Designing a minibinder against a DUF2325 protein

The target is a DUF2325 domain-containing protein from Bacillaceae.

Target sequence: MANTLLVVGGNQDKTFKKMGDRFELKVLHHPGESKKSGNKKEYQTLINKADCVVVLKGAINRKSMIMVKEICKEQNKTIVYHQGRGVTGAIQSSLAYFEGLSA

Starting binder sequence: SRARRLIRELARALKREPRTEITIEDGDGRVVLRSEFVSSQSQAVRERKVAALFETHDRYMRRGGVAIFISNPALSIYLMKQFLAWRRARQ

Computed backbone of the complex, before any changes:
């Protein structure tokens, strides 16, 4: 059974999906820079599907971060704050680290 | 058991980094656990700290979710995968 991870922030959707394949995770992604009122329902739906939420702090606007944090509290979800905007580097480092454990 | 194996595996992985800090906050932003891992610690010490992280995460998940801060961003996804796996194994 694969866990579902929601990544909020950044704009490299294809990279996140590729990471999911390598880690046997289902990855959902939202850029977190949308500003419209409809975003709350969108976040509620995505967070409900997720087992865990990762927020790219350097690549998310404040309104979205506050909203995601409140929804995670309401839905009893774990939120992990990732520092900075460099999602490609973090993904590559995670893959290399995971592959080193597998070797 | 699988749960105990996950504790040992994460503890071993954390040795690979010179230093890692992991902080868990409850749903109100209050720090409920802060753990520091350094490579000079014994495996037994790391395992006890990992067990405390896993148990605290599970305990506070039922009370409005948790926020986790990890000092090494390269570990974020791996750690979350391990937290979720341990919680399932403990069912």
């Amino acid at each position: 059974m694969a866990n579902t991870l929601l990544v909020v922030g950044g704009n490299q959707d294809k990279t996140f999906k590729k990471m999911g394949d390598r880690f046997e995770l289902k990855v959902l992604h939202h850029p977190g820079e949308s500003k419209k009122s409809g975003n709350k329902k969108e976040y509620q739906t995505l967070i409900n599907k997720a087992d865990c939420v990762v927020v790219l702090k350097g690549a998310i606007n404040r309104k979205s971060m506050i909203m995601v944090k409140e929804i995670c509290k309401e839905q009893n979800k774990t939120i992990v704050y990732h520092q900075g905007r460099g999602v490609t580097g973090a993904i590559q480092s995670s893959l290399a680290y995971f592959e080193g454990l597998s070797a | 058991s699988r749960a105990r194996r996950l504790i040992r595996e994460l503890a071993r992985a954390l040795k690979r980094e010179p230093r890692t800090e992991i902080t868990i906050e409850d749903g109100d932003g209050r720090v409920v656990l802060r753990s520091e891992f350094v490579s000079s610690q014994s495996q037994a010490v790391r395992e006890r700290k990992v067990a405390a992280l896993f148990e605290t995460h599970d305990r506070y998940m039922r009370r409005g979710g948790v926020a986790i801060f990890i000092s090494n961003p390269a570990l974020s996804i791996y750690l979350m995968k391990q937290f979720l796996a341990w919680r399932r194994a403990r069912q």

Every structure and outcome below is computed from a structural model, so each is plausible but unconfirmed by measurement.

Problem: Consider tryptophan in place of Gly27 and aspartate in place of Gly65 in the starting binder, our initial reference. Both glycines sit in loops and graze the target, Gly27 at Lys73 and Gly65 at Cys72, Lys73, Asn76 and Lys77. Does the pair raise, lower or preserve binding?

Solution: It lowers predicted binding, and the mutant has no reliable docked arrangement. These loops may need glycine's small size or backbone freedom, though either mutation could be responsible. Both are dropped.

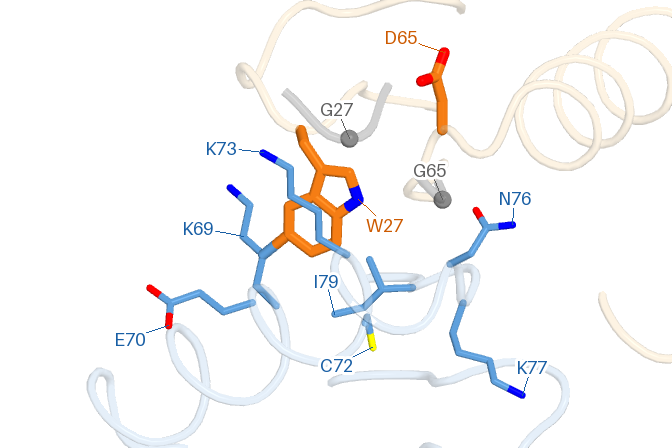
Trp27 and Asp65 replace binder glycines near target Lys73, Asn76 and Lys77, with old residues in gray, new side chains in orange and target residues in blue. The close-ups each come from a single predicted structure, whose polar contacts are dashed; the discussion ignores those that don't recur across predictions.

Problem: Binder Arg16, in the first helix, rests against target Leu101. I'm worried that methionine in its place might wreck binding. Should I be?

Solution: No, predicted binding seems unaffected. Met16 leans on target Tyr97 instead, and binder Lys81 picks up target Phe23. One nonpolar contact probably substitutes for another. The reference keeps Arg16.

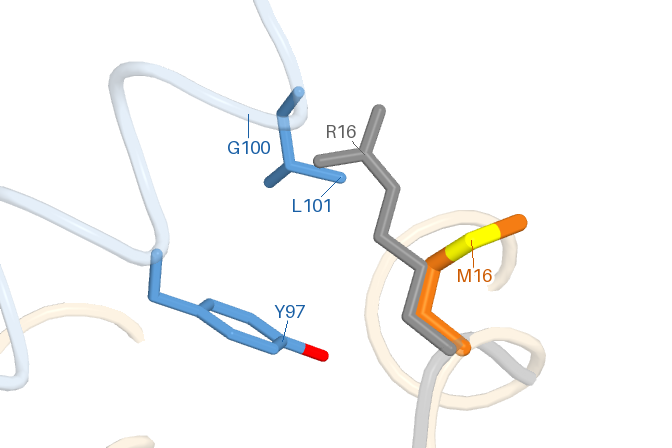
Methionine replaces binder Arg16 near target Tyr97, Gly100 and Leu101.

Problem: Binder Leu84, in the third helix, lies against target Asn3 and Asp51. What's the effect of alanine in place of Leu84?

Solution: Negative, and the predicted loss is large. The mutant cannot be placed on the target with confidence. Although those neighbors are polar, leucine likely supplies packing that a lone methyl group cannot. Leu84 stays.

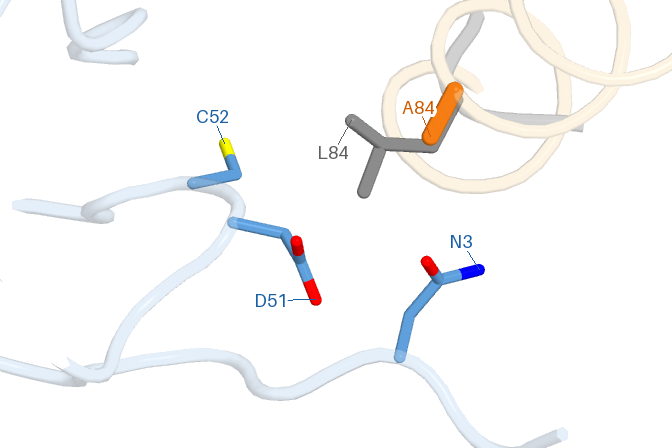
Alanine in place of binder Leu84, overlaid on the reference pose beside target Asn3, Asp51 and Cys52.

Problem: The backbone of binder Gly64, in a loop, hydrogen-bonds to target Asn76. Would you rate serine in its place as positive, negative or null for affinity?

Solution: Null, most likely, according to the prediction. Ser64 only brushes target Asn76. Binder Ile77 and Lys81 gain packing against target Phe23, while Lys81 loses its hydrogen bond there and binder Met61 leaves target Lys77 and Thr78. These shifts may cancel out. The reference is unchanged.

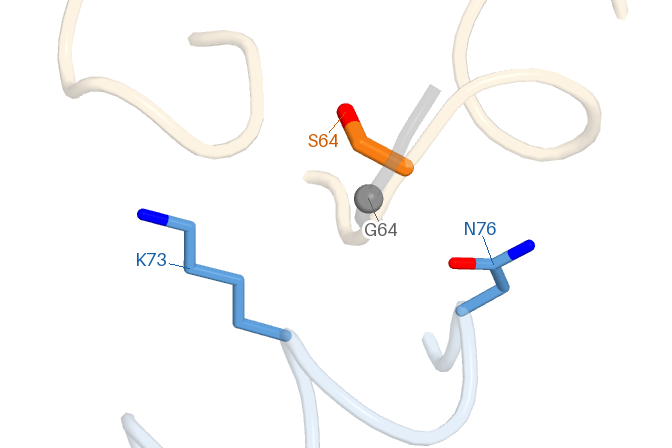
Serine replaces binder Gly64 near target Lys73 and Asn76.

Problem: In the binder's third helix, Ile77 touches target Met19, and Lys81 hydrogen-bonds to the backbone of target Phe23. Would I regret ordering lysine in place of Ile77 together with valine in place of Lys81?

Solution: Probably; predicted binding gets far worse, and no convincing complex forms. A charge in a greasy patch and a lost hydrogen bond are both plausible causes, which this mutant cannot separate. Neither mutation is kept.

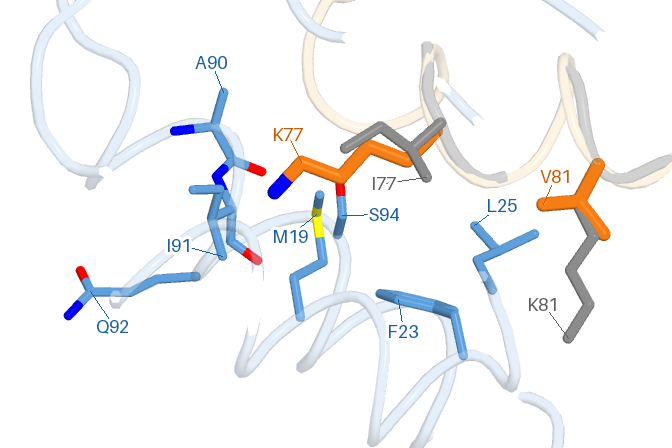
Lysine and valine in place of binder Ile77 and Lys81, overlaid on the reference pose near target Met19, Phe23 and Leu25.

Problem: Binder Ala13, in the first helix, hydrogen-bonds through its backbone to target Tyr97. Will tyrosine in place of Ala13 let the binder engage more strongly?

Solution: No, about as strongly in the model. The new ring meets target Tyr97 and Phe98, and binder Ile77 and Lys81 settle against target Phe23. However, binder Met61 loses target Lys77 and Thr78, and binder Ala74 loses target Ser93, so contact seems merely redistributed. Ala13 stays.

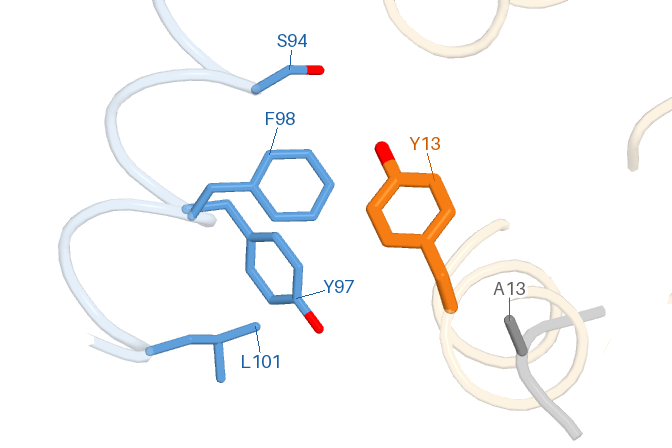
Tyrosine replaces binder Ala13 near target Tyr97, Phe98 and Leu101.

Problem: Consider leucine in place of Ser76 and tryptophan in place of Tyr78, in the binder's third helix. The serine skims target Val80 and His82, and the tyrosine sits against target Tyr97 and Phe98. Does binding rise, fall or hold?

Solution: It is predicted to hold. Leu76 makes fuller contact with target Val80 and His82, Trp78 retains only target Phe98, and binder Ile77 adds target Phe23. A gain at one site could be masking a loss at the other. The reference stands.

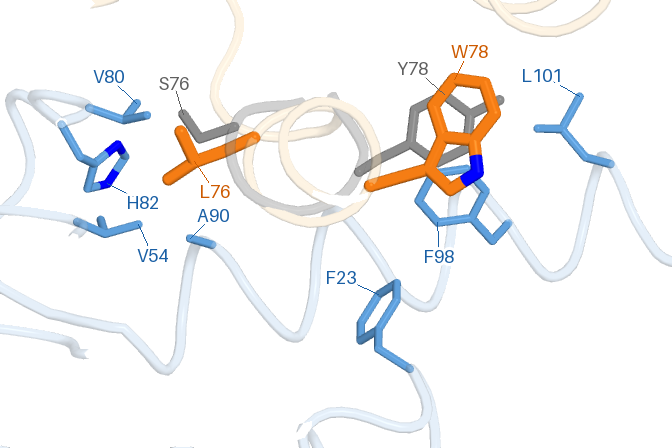
Leucine and tryptophan replace binder Ser76 and Tyr78 near target Val80, His82 and Phe98.

Problem: In the binder's second helix, His57 touches and hydrogen-bonds to target Thr78, while Met61 lies across target Lys77 and Thr78. Should I worry about leucine in place of His57 plus tyrosine in place of Met61?

Solution: Yes, binding is predicted to worsen, and the mutant's placement becomes uncertain. Leucine cannot make histidine's hydrogen bond, and a rigid ring may fit less easily than methionine. Either could explain the loss, and both are discarded.

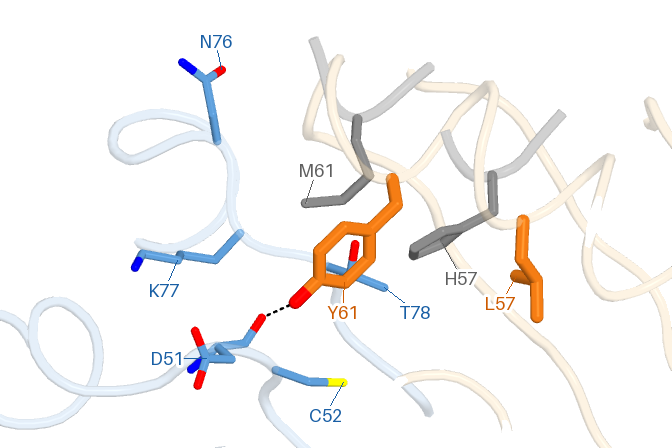
Leucine and tyrosine replace binder His57 and Met61 near target Lys77 and Thr78.

Problem: Binder Glu17, in a loop, scarcely reaches target Tyr97, and binder Phe69, in the third strand, rests on target Tyr81. What's the effect of phenylalanine in place of Glu17 with histidine in place of Phe69?

Solution: Positive, says the prediction, and this mutant becomes the reference. Phe17 lies against target Tyr97, while His69 maintains the contact with target Tyr81. Binder Leu75 shifts from target Tyr97 to Phe98, binder Ala13 gives up its hydrogen bond, and binder Ala74 leaves target Ser93. The new aromatic pairing is an appealing explanation, but neither mutation is tested alone.

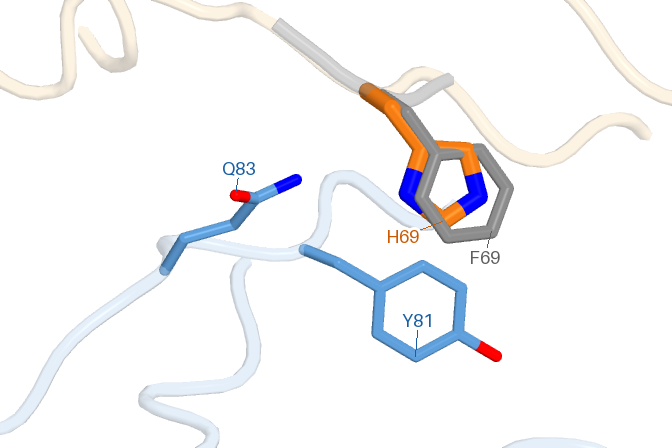
Histidine replaces binder Phe69 near target Tyr81 and Gln83.

Problem: Binder Tyr78 now contacts target Phe98. Is phenylalanine in place of Tyr78 positive, negative or null for affinity?

Solution: Most likely null, as modelled. Phe78 touches target Phe23 and Phe98, while binder Val66 loses its packing with target Thr78. The hydroxyl appears dispensable among these nonpolar rings. The reference retains Tyr78.

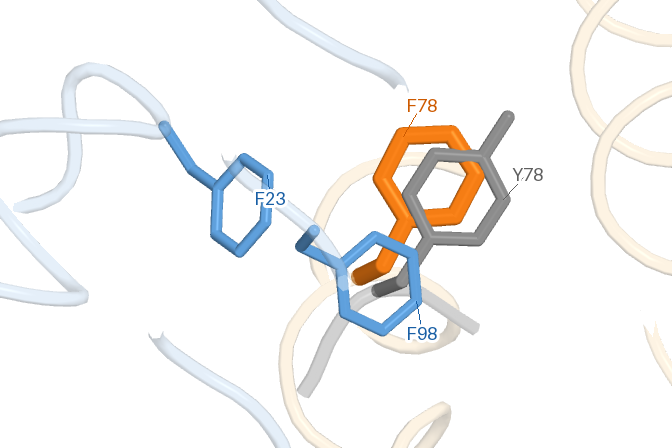
Phenylalanine replaces binder Tyr78 beside target Phe23 and Phe98.

Problem: Binder Ile68, in the third strand, pairs its backbone with target Ile79 and Tyr81 and touches target Thr78 and Val80. Binder Ile77 currently meets target Leu5, Met19 and Phe23. Is valine in place of Ile68 plus phenylalanine in place of Ile77 an order I'd regret?

Solution: Not really; predicted binding is about the same. Val68 keeps the backbone pairing and target Val80 but loses target Thr78. Phe77 additionally reaches target Val7, Gly20 and Leu25, and binder Ala13 and Arg16 gain target Leu101 and Gly100, respectively. The two mutations may offset each other, and the pair is not adopted.

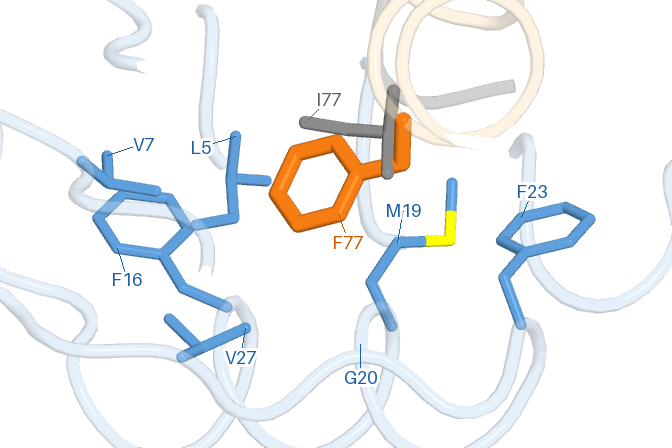
Phenylalanine replaces binder Ile77 among target Leu5, Val7, Met19 and Phe23.

Problem: Binder Leu84 still sits against target Asn3 and Asp51. Will isoleucine in its place make the binder hold on more strongly?

Solution: No, less strongly by prediction. Ile84 keeps both neighbors and even adds target Cys52, so the contacts don't explain the decline. Isoleucine branches next to the backbone, which may suit this helix less well. Leu84 remains.

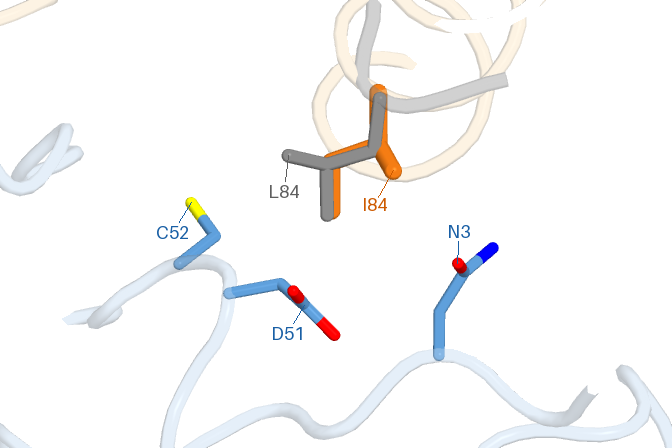
Isoleucine replaces binder Leu84 beside target Asn3, Asp51 and Cys52.

Problem: Consider phenylalanine in place of binder Ile77 on its own, where isoleucine touches target Leu5, Met19 and Phe23. Does it raise, lower or preserve binding?

Solution: It raises predicted binding greatly, making this mutant the reference. The ring nestles among target Leu5, Val7, Phe16, Met19, Gly20, Phe23, Leu25 and Ile91, apparently filling a hydrophobic pocket that isoleucine leaves partly empty. Binder Ile70 gains contact with target Val80 and a backbone hydrogen bond with target Tyr81, and binder Lys81 forms a salt bridge with target Glu24.

The earlier double mutant differs from this one only by having Val68, so shortening binder Ile68 evidently cancels the benefit, perhaps by changing how the strand and helix seat together.

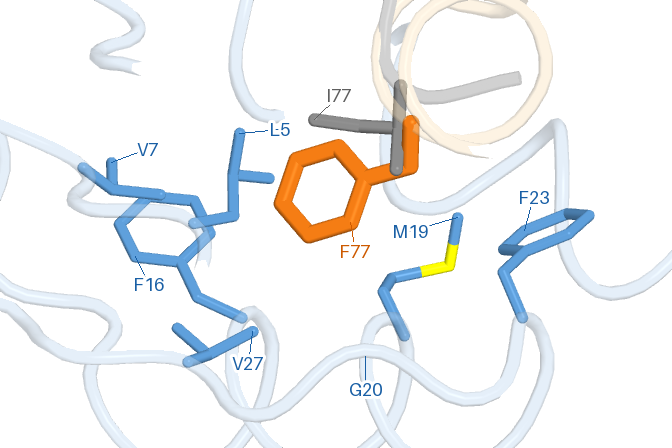
Phenylalanine in place of binder Ile77, with target Leu5, Val7, Phe16, Met19 and Phe23 around it.

Problem: Binder Asp28, in a loop, forms a salt bridge with target Lys73, and binder Leu84 contacts target Asn3 and Asp51. I'm worried about leucine in place of Asp28 with glutamate in place of Leu84. Should I be?

Solution: Yes, binding is predicted to worsen sharply, with no trustworthy bound structure. Leucine cannot form the salt bridge, and glutamate would put negative charge beside target Asp51. Both may contribute, and neither is carried forward.

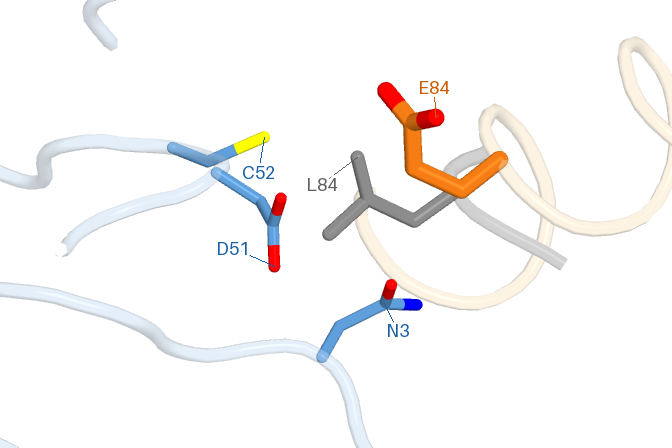
Glutamate replaces binder Leu84 near target Asn3, Asp51 and Cys52.

Problem: Binder Ser76 now touches and hydrogen-bonds to target His82. What does leucine in place of Ser76 do to binding?

Solution: Negative, by a wide predicted margin. Leu76 contacts target Val54 instead of His82. Despite some new packing elsewhere, binder Gly64, Ile70 and Ala74 lose contacts with target Asn76, Val80 and Ser94, respectively. Leucine is tolerated in the earlier mutant with Trp78, where it replaces a barely engaged serine, so its cost probably depends on context: here there is a hydrogen bond to lose, and perhaps less room. Ser76 stays.

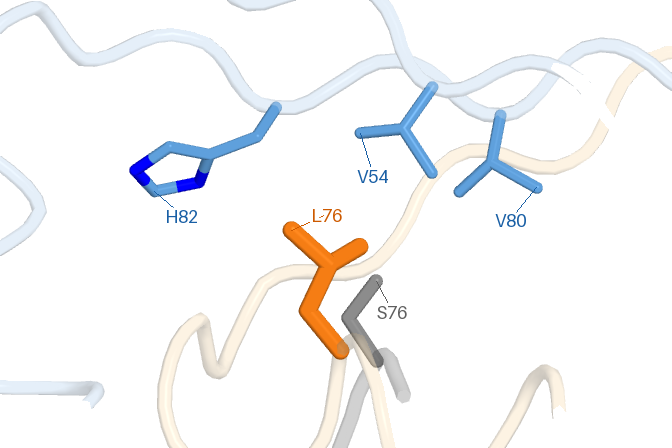
Leucine replaces binder Ser76 near target Val54, Val80 and His82.

Problem: Binder Phe17 rests on target Tyr97, and binder Pro73, in the third helix, fits against target His82, Val87 and Ala90. How would you rate methionine in place of Phe17 with alanine in place of Pro73: positive, negative or null?

Solution: Negative, most likely, with a large predicted drop. Met17 reaches target Tyr97 and Phe98, but Ala73 retains only target His82. Binder His57 and Ile68 gain packing, while binder Arg16 and Met80 lose target Leu101 and Leu5. Losing proline's snug, rigid ring is a plausible cause, though the lost aromatic ring may matter too. The reference stands.

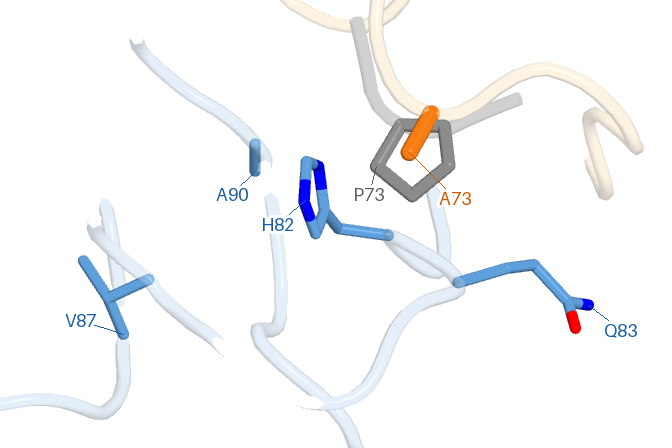
Alanine replaces binder Pro73 near target His82, Val87 and Ala90.

The best design carries phenylalanine in place of Glu17, histidine in place of Phe69 and phenylalanine in place of Ile77. It is predicted to bind far better than the starting binder, with a confidently modelled interface.

Final binder sequence: SRARRLIRELARALKRFPRTEITIEDGDGRVVLRSEFVSSQSQAVRERKVAALFETHDRYMRRGGVAIHISNPALSFYLMKQFLAWRRARQ

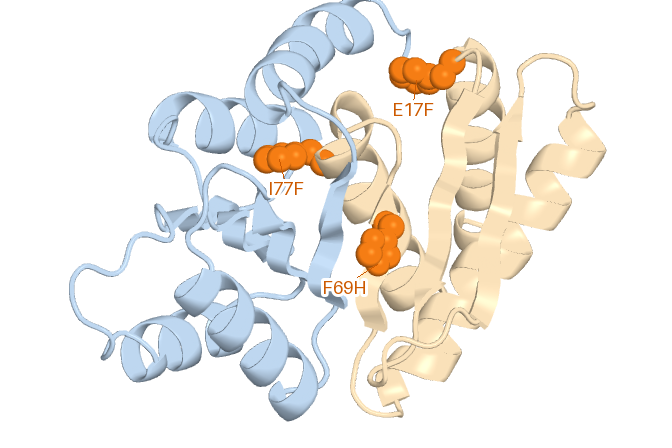
The whole final complex, with the target in pale blue, the binder in pale orange and the side chains that differ from the start as orange spheres.

The predictions favor a binder that pairs a strand with the target's backbone at Ile79, Tyr81 and Gln83 and sets a helix into the neighboring hydrophobic pocket. The clearest preference is for phenylalanine at binder position 77, supported by isoleucine rather than valine at 68. Along that binder helix, they favor leucine at 84, a small hydrogen-bonding serine at 76 once the pocket is filled, and probably proline at 73, while 78 accepts different aromatic rings. Binder Phe17 and His69 help as a pair.

The predictions argue against shrinking binder Leu84 or moving its branch point. Warnings from paired mutations are less certain, but they suggest avoiding charge at binder positions 77 and 84, avoiding bulk at Gly27 and Gly65, and preserving the contacts made by binder Asp28, His57, Met61 and Lys81.